The target is a cupin type-2 domain-containing protein: MSQYRARPPAVPTVLVDDDVVRITRWDFEPGADTGHHVHGLGYVVVPMTDCQFLLEEPSGDRRVDIAKGAAYRREAGVEHNVVNAGSEPMSFIEVEYKRS

The starting antibody Fv, with heavy (HC) and light (LC) chains each numbered sequentially: VH: EVQLVESGGGLVQPGRSLRLSCAASGFTFSYYAMNWVRQAPGKGLEWVSGIRGSGGRTSYADSVQGRFTISRDNGKNSLYLQMNSLRAEDTALYFCAKMKHDGGAIKYFDVWGQGTMVTVSS VL: QSELTQPRSVSGSPGQSVTISCTGSSSNIGLLNSVHWYQQHPGKAPKLLISGKSNRASGVPDRFSGSKSGNTASLTISGLQAEDEADYYCQSNENNGLIQVFGTGTDVTVL

Predicted structure:
Amino acid sequence: MSQYRARPPAVPTVLVDDDVVRITRWDFEPGADTGHHVHGLGYVVVPMTDCQFLLEEPSGDRRVDIAKGAAYRREAGVEHNVVNAGSEPMSFIEVEYKRS
Amino acid sequence: EVQLVESGGGLVQPGRSLRLSCAASGFTFSYYAMNWVRQAPGKGLEWVSGIRGSGGRTSYADSVQGRFTISRDNGKNSLYLQMNSLRAEDTALYFCAKMKHDGGAIKYFDVWGQGTMVTVSS
Amino acid sequence: QSELTQPRSVSGSPGQSVTISCTGSSSNIGLLNSVHWYQQHPGKAPKLLISGKSNRASGVPDRFSGSKSGNTASLTISGLQAEDEADYYCQSNENNGLIQVFGTGTDVTVL
Repeated sequence: MSQYRARPPAVPTVLVDDDVVRITRWDFEPGADTGHHVHGLGYVVVPMTDCQFLLEEPSGDRRVDIAKGAAYRREAGVEHNVVNAGSEPMSFIEVEYKRS
Repeated sequence: EVQLVESGGGLVQPGRSLRLSCAASGFTFSYYAMNWVRQAPGKGLEWVSGIRGSGGRTSYADSVQGRFTISRDNGKNSLYLQMNSLRAEDTALYFCAKMKHDGGAIKYFDVWGQGTMVTVSS
Repeated sequence: QSELTQPRSVSGSPGQSVTISCTGSSSNIGLLNSVHWYQQHPGKAPKLLISGKSNRASGVPDRFSGSKSGNTASLTISGLQAEDEADYYCQSNENNGLIQVFGTGTDVTVL
């Protein structure tokens, strides 16, 4: 199949959004993506499943595998699209902090 | 400078068709979802349709579903709205709007065009 | 398609504060805990004022502030000035961001 295929959308669920923090659970079917976005806040990601990311960034694409229960932090200003490059559904929690 | 310039509006009879265009510049067009929002004379803003940056998933207000088709050409930095079976209630100023995704979950319109007027009248 | 309810008009004298409410449902304002505000002067395109409840857009004076409680968001204009006379709209999302919902609009008059 050489024709263009659209990616299904990832599903965000905002769990907390107060003066201190915004916490979102992201759920991805295989091949789903967030859409291109900019993080106005620094944030932490905690996978709830094993995650196989394709990160589409202005500097180029990169693949990143992160195990369930790991964690990582990114600064404000990150600009990317996040894709589930795996064959299984994946999910992670994203914690954006408004005060440090 | 980010710019959005709409065109293709005009006076048409009910039941006819029009195709609106929006030329985008100053940003990487394919990264951003694009939308049409309309405003009837003296009335409020009404969302019409949206399309993801890749051009795949589209969405429509109930009032235009089945009659309007949104599309984009990322090679030409252009957004389109094909409007068929036009009705008097479609009379409005049609804005092209760039959608920004803050943190991926927060979606709003950061840049608007000046609009193109569509008048549907006998 | 849903719409968010705003008062038709509010007014105040220069230097006073006015507050514009925007009431939606658990399907939009309540679920995403986000609301955005736009200002529209006559004959002009809308301009973003506030994104995500309380974040002012670049160049927007700090006399504009936003807040939210439950399914109701508020825009407050303190120190009202003549140039604040305009229409104001809130906006939220439904159906996992596929559908955009605008408020009914509020005409602010500076007396």

All structures and outcomes were computed rather than measured, each effect reflecting how a structure prediction model rated the interface.

## Step 1: HC H101E/G104S

The first swaps replaced HC H101, which lay against target H37, and HC G104, which grazed target W26, T34 and H37. The pair was predicted to weaken binding greatly, and no reliable pose emerged. Either the added charge or crowding at the glycine could have been responsible.

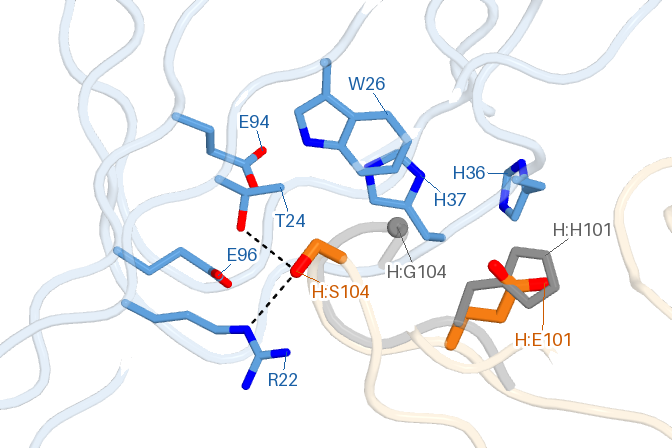
HC H101E/G104S near target W26, H37 and E94, with old side chains gray, new ones orange and target residues blue. Here and below, any dashes link polar atoms that lie close in one sampled model; the text follows the consensus of the predictions, so the two can differ.

## Step 2: HC H101K/I106Y

HC H101, beside target H37, became lysine, while HC I106, resting on target R22, became tyrosine. This variant underperformed badly in silico. It could not be placed confidently, and the effects of charge and bulk remained entangled.

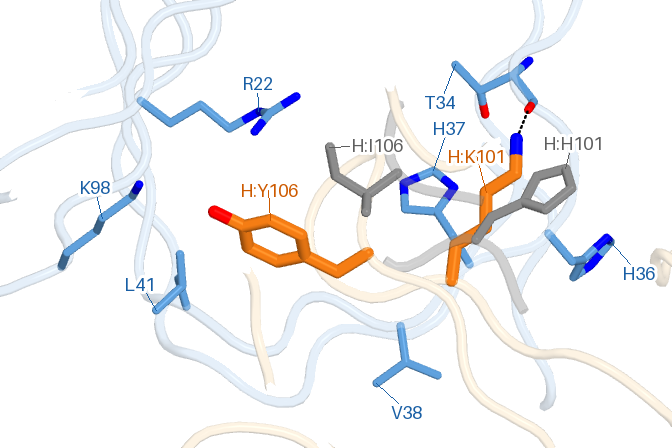
HC H101K/I106Y with target R22, H36, H37 and V38.

## Step 3: LC L31A

Alanine replaced LC L31, a CDR-L1 residue with no consistent target contact. The variant was predicted to bind more tightly and became the current lead. The alanine made no lasting contact either, LC N33 left target D17, and HC D102 approached the similarly charged target E96. These changes did not explain the gain.

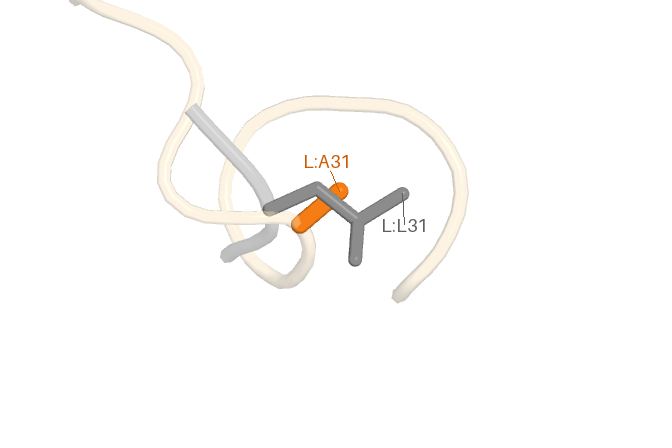
LC L31A, with no target residue close enough to draw.

## Step 4: HC D102R/LC L32G

Arginine replaced HC D102, which hydrogen-bonded to the target's G40 backbone near E96, and glycine replaced LC L32, which covered target V14 and L15. Predicted binding weakened sharply, with no dependable pose. Losing the leucine's hydrophobic contact may have outweighed any relief of charge repulsion.

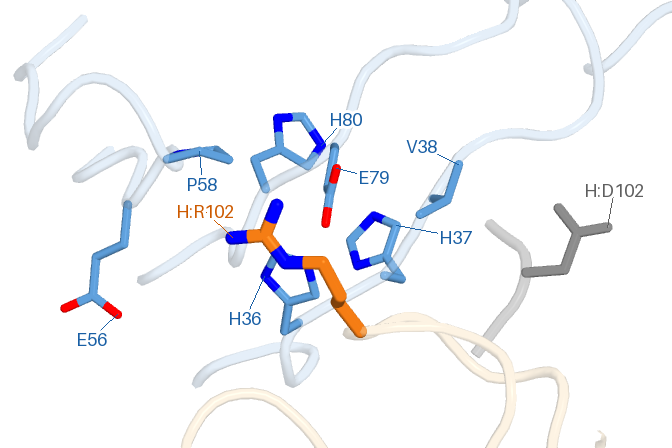
HC D102R laid onto the earlier pose, near target H36, V38 and E79.

## Step 5: HC R52Y/S54I

HC R52, which formed a salt bridge with target D33 and a hydrogen bond to the target's R7 backbone, became tyrosine. HC S54, brushing target Y4, became isoleucine. The variant was predicted to bind far more weakly. Its placement was uncertain, but tyrosine's inability to keep the salt bridge was a plausible cause.

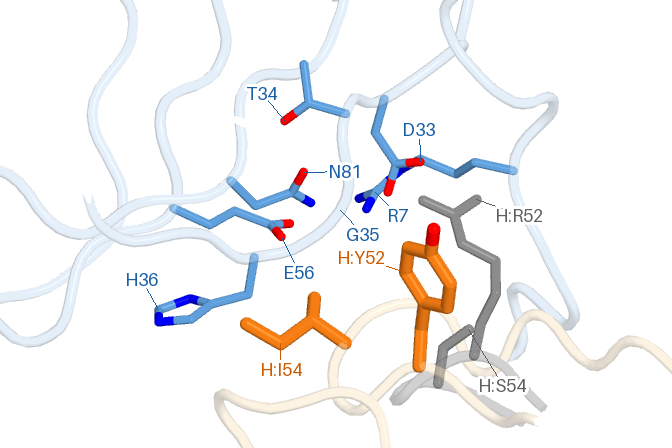
HC R52Y/S54I with target R7, D33 and T34.

## Step 6: LC N55Y

LC N55, in CDR-L2 and without a regular partner on the target, was swapped for tyrosine. In silico, the result greatly underperformed the current lead. No convincing complex formed, and the contacts offered no explanation.

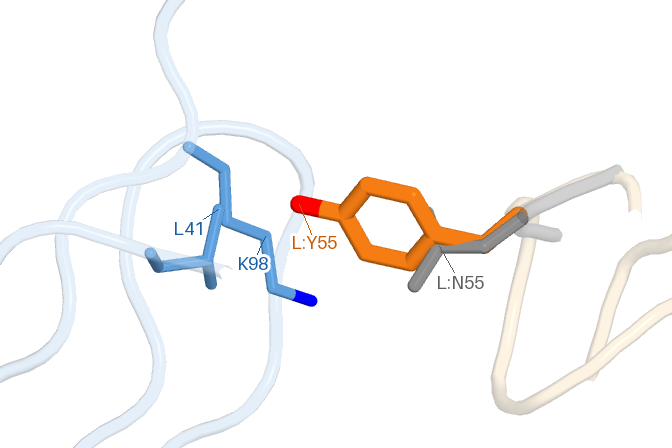
LC N55Y laid onto the earlier pose, near target L41 and K98.

## Step 7: HC R57Y/K100M

Tyrosine replaced HC R57, which leaned on target P9, and methionine replaced HC K100, which had no stable contact. Together they were predicted to strengthen binding greatly, and both joined LC L31A in the current lead. HC Y57 stayed on the proline, and the HC G104 backbone gained a hydrogen bond to target E94. An aromatic ring suits proline, and methionine may have settled CDR-H3, but neither swap was tested alone.

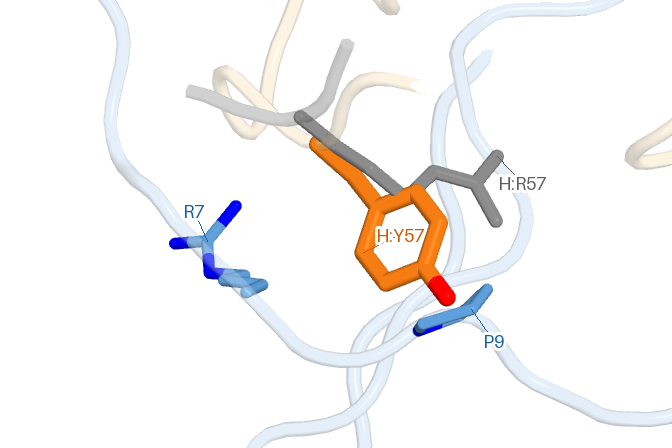
HC R57Y with target R7 and P9.

## Step 8: LC S34W

Tryptophan took the place of LC S34, which only skimmed target R22. Binding was predicted to be much weaker. The indole lay against target D17 and hydrogen-bonded to it, but that aspartate lost its salt bridge to framework residue LC K68. The LC L32 contact with target V16 and the HC G104 bond to target E94 also disappeared, suggesting that the ring displaced more than it supplied.

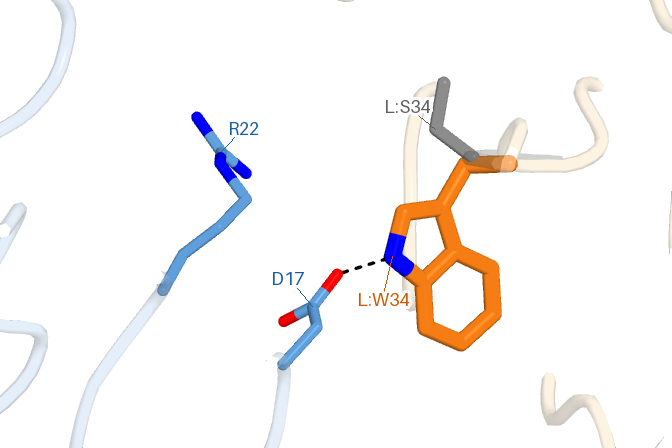
LC S34W with target D17 and R22.

## Step 9: HC I106W/LC L32W

HC I106, on target R22, and LC L32, on target V14 and V16, both became tryptophan. The design underperformed by a wide margin in silico. Both rings reached target D17, and new polar contacts formed elsewhere, but LC K68 lost D17, HC A105 lost target P12 and HC G104 lost target E94. The combined bulk probably disturbed the fit against these strands.

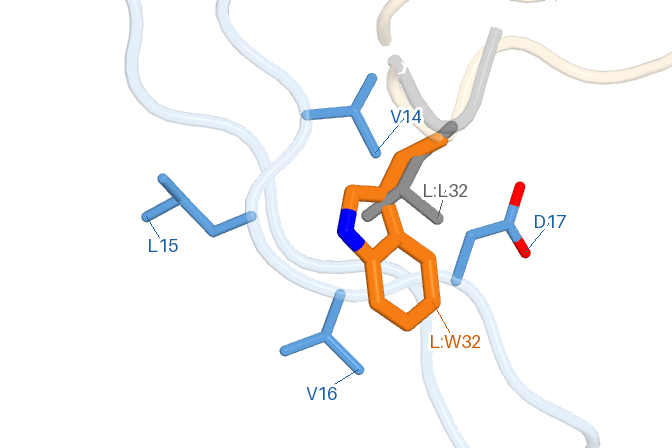
LC L32W along target V14, L15, V16 and D17.

## Step 10: HC Y31R/H101L

Arginine replaced HC Y31, which touched target H36 and P58, and leucine replaced HC H101, which met target H37 and bonded backbone to backbone with target V38. Predicted binding was essentially unchanged, so the current lead stayed. The arginine kept only H36, while the leucine preserved both contacts and added target G35. The HC G104 bond to target E94 was lost. Histidine thus seemed dispensable, although the swaps could have offset each other.

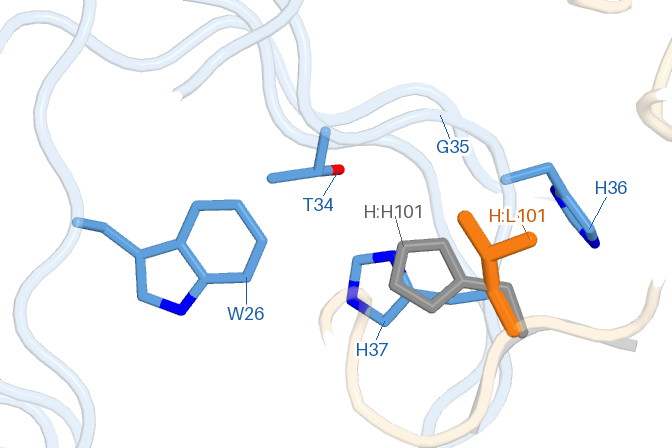
HC H101L with target W26, G35 and H37.

## Step 11: HC Y31E

HC Y31, against target H36 and P58, next became glutamate. This was predicted to weaken binding severely. The glutamate retained H36 but sat near target E79, the pose shifted, and HC G104 lost its bond to target E94. Repulsion between the two carboxylates was the likely reason.

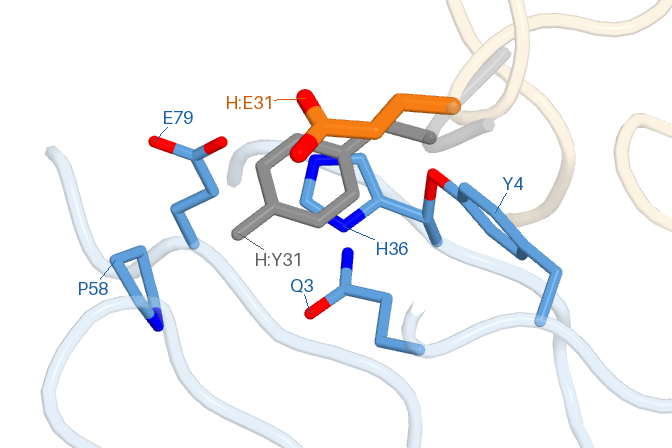
HC Y31E with target H36, P58 and E79.

## Step 12: LC L32R/K53N

LC L32, over target V14 and V16, became arginine. LC K53, paired with target D19 though close to target K98, became asparagine. The variant was predicted to bind much more weakly. The arginine kept its packing and hydrogen-bonded to the target's V14 and L15 backbone, but the D19 salt bridge vanished, as did the HC G103 backbone bond to target V38. Those losses may have dominated.

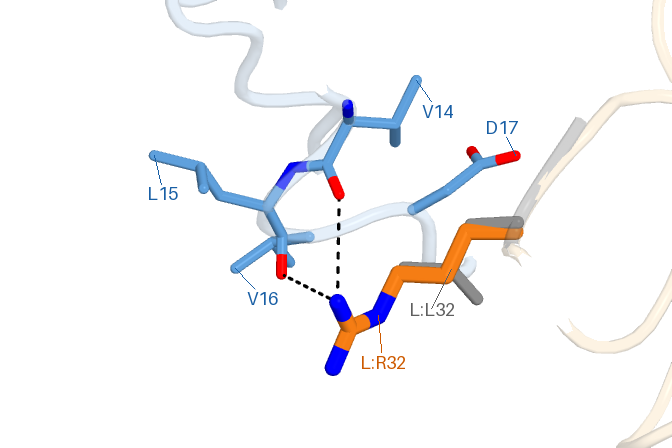
LC L32R beside target V14, L15 and V16.

## Step 13: HC I51V/Y57R

Valine replaced HC I51, which had no persistent target contact, and HC Y57, on target P9, returned to arginine. The pair heavily underperformed in silico and gave no trustworthy pose. With HC M100 still present, this supported a role for the tyrosine, though the valine might also have hurt.

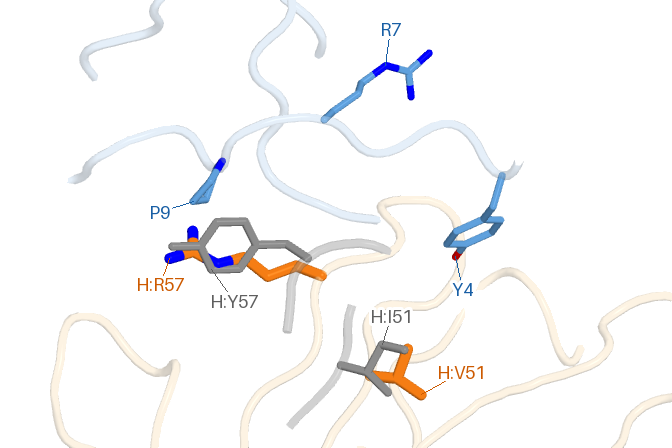
HC I51V/Y57R with target Y4, R7 and P9.

## Step 14: HC G56A/LC L32F

HC G56, lightly touching target Y4, R5 and A6, became alanine, and LC L32, on target V14 and V16, became phenylalanine. Far weaker binding was predicted, with the pose unresolved. Either site may have lacked room for a larger residue.

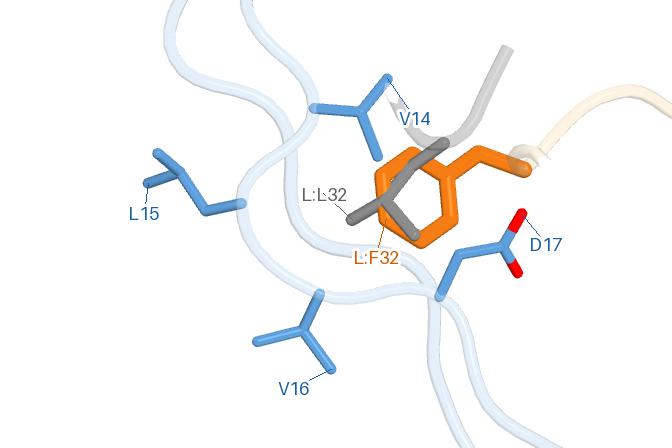
LC L32F with target V14, V16 and D17.

## Step 15: HC M100N/LC I99G

Asparagine and glycine replaced HC M100 and LC I99, neither of which consistently touched the target. The swaps were predicted to weaken binding greatly. Neither new residue made steady contact, yet the pose moved, costing HC R52 and HC H101 their bonds to the target backbone at D33 and V38. One or both original side chains may have supported the binding loops from behind.

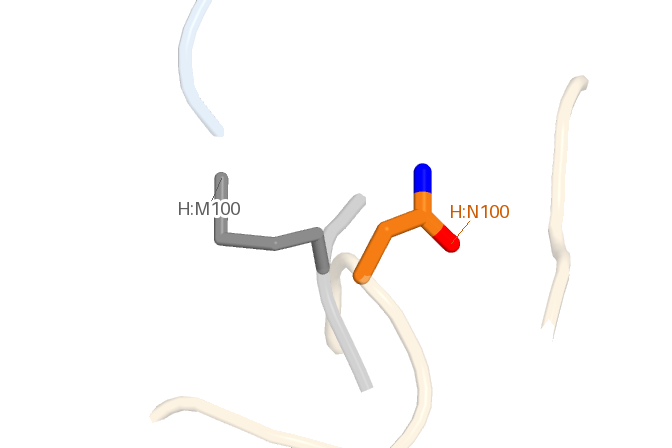
HC M100N, with no target residue near enough to show.

## Step 16: HC Y31K

Lysine was tried in place of HC Y31, the partner of target H36 and P58. It underperformed the current lead in silico. It kept H36 and formed a salt bridge with target E79, but P58 was released, and contacts with target P12, V16 and E94 were lost elsewhere. The charge pair apparently could not make up for the ring.

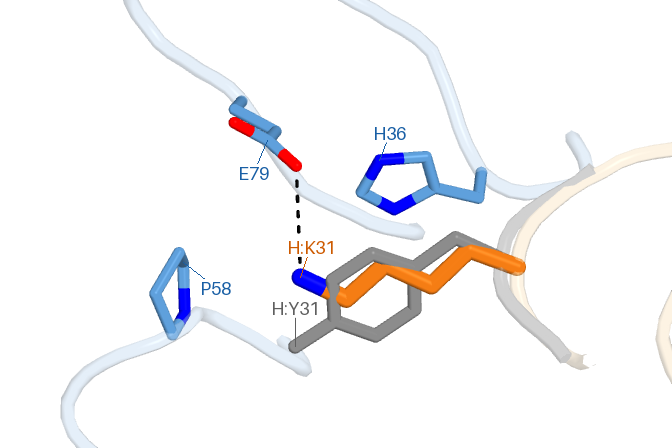
HC Y31K near target H36, P58 and E79.

## Step 17: HC G104K

HC G104, whose backbone bonded to target E94, became lysine. The design was predicted to bind far more weakly. The side chain reached among target W26, H37, H39 and F92 and formed a salt bridge with E94, while HC A105 left target P12 and LC L32 left target V16. Burying a charge and unseating nearby packing probably cost more than filling this pocket returned.

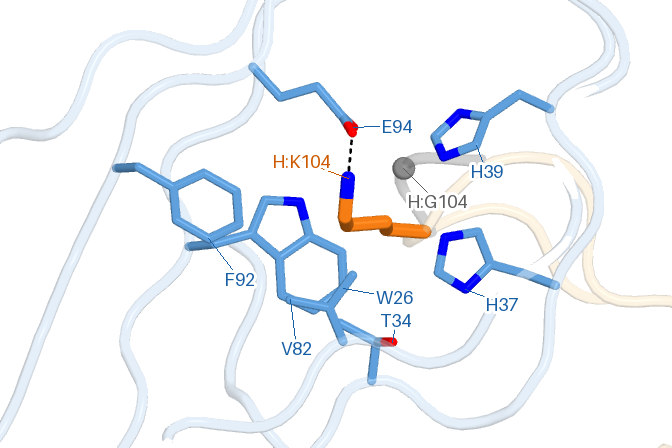
HC G104K among target W26, H37, H39, F92 and E94.

## Step 18: HC Y31L/I106F

Leucine replaced HC Y31, on target H36 and P58, and phenylalanine replaced HC I106, on target R22. Predicted binding weakened. The H36 and R22 contacts survived, but the P58 contact did not. That loss may have mattered, and the phenylalanine found no new partner to compensate.

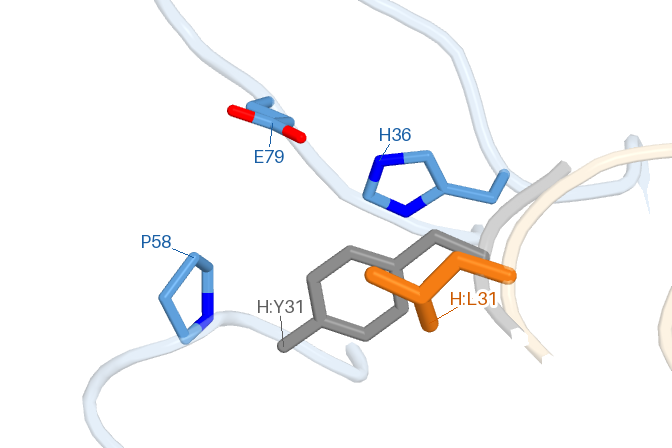
HC Y31L beside target H36, P58 and E79.

## What the predictions favored

The best design in the series came from step 7 and carried HC R57Y/K100M with LC L31A: VH: EVQLVESGGGLVQPGRSLRLSCAASGFTFSYYAMNWVRQAPGKGLEWVSGIRGSGGYTSYADSVQGRFTISRDNGKNSLYLQMNSLRAEDTALYFCAKMMHDGGAIKYFDVWGQGTMVTVSS VL: QSELTQPRSVSGSPGQSVTISCTGSSSNIGALNSVHWYQQHPGKAPKLLISGKSNRASGVPDRFSGSKSGNTASLTISGLQAEDEADYYCQSNENNGLIQVFGTGTDVTVL

It was predicted to bind far more tightly than the start, with moderate confidence in the modelled interface.

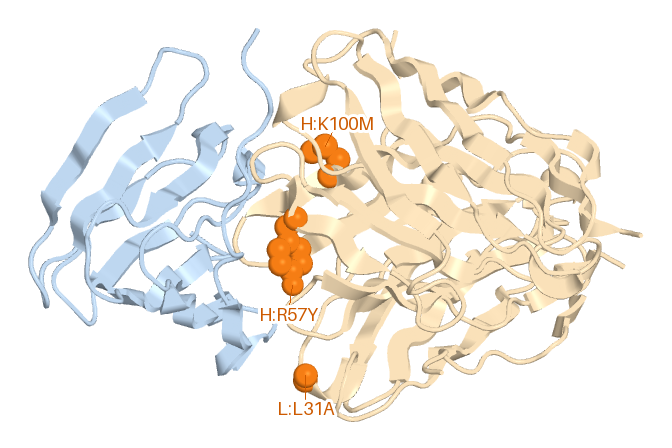
The final complex, with the target pale blue, the binder pale orange and side chains that differ from the start as orange spheres.

The predictions favored a CDR-H3 that held the target largely through its backbone, with HC H101 and G103 bonded to target V38 and HC G104 to target E94. Leucine was tolerated at HC 101 in one paired swap. Modest aliphatic side chains suited the neighboring strands: HC A105 on target P12, HC I106 on target R22 and LC L32 on target V14 and V16.

Tyrosine was preferred at HC 31, against target H36 and P58, and probably at HC 57, against target P9. The best design also kept three positive residues, HC R52, LC K53 and LC K68, paired with target D33, D19 and D17 respectively. Away from direct contact, alanine was favored at LC 31, and hydrophobic residues at HC 100 and LC 99 may have helped.

The predictions argued against an acid facing target E79, lysine at HC 104, and large aromatics at LC 34 or LC 55. Aromatics at LC 32 and HC 106 also fared poorly, though they were tried only in pairs. New hydrogen bonds and salt bridges did not pay off in silico when they came at the expense of existing contacts.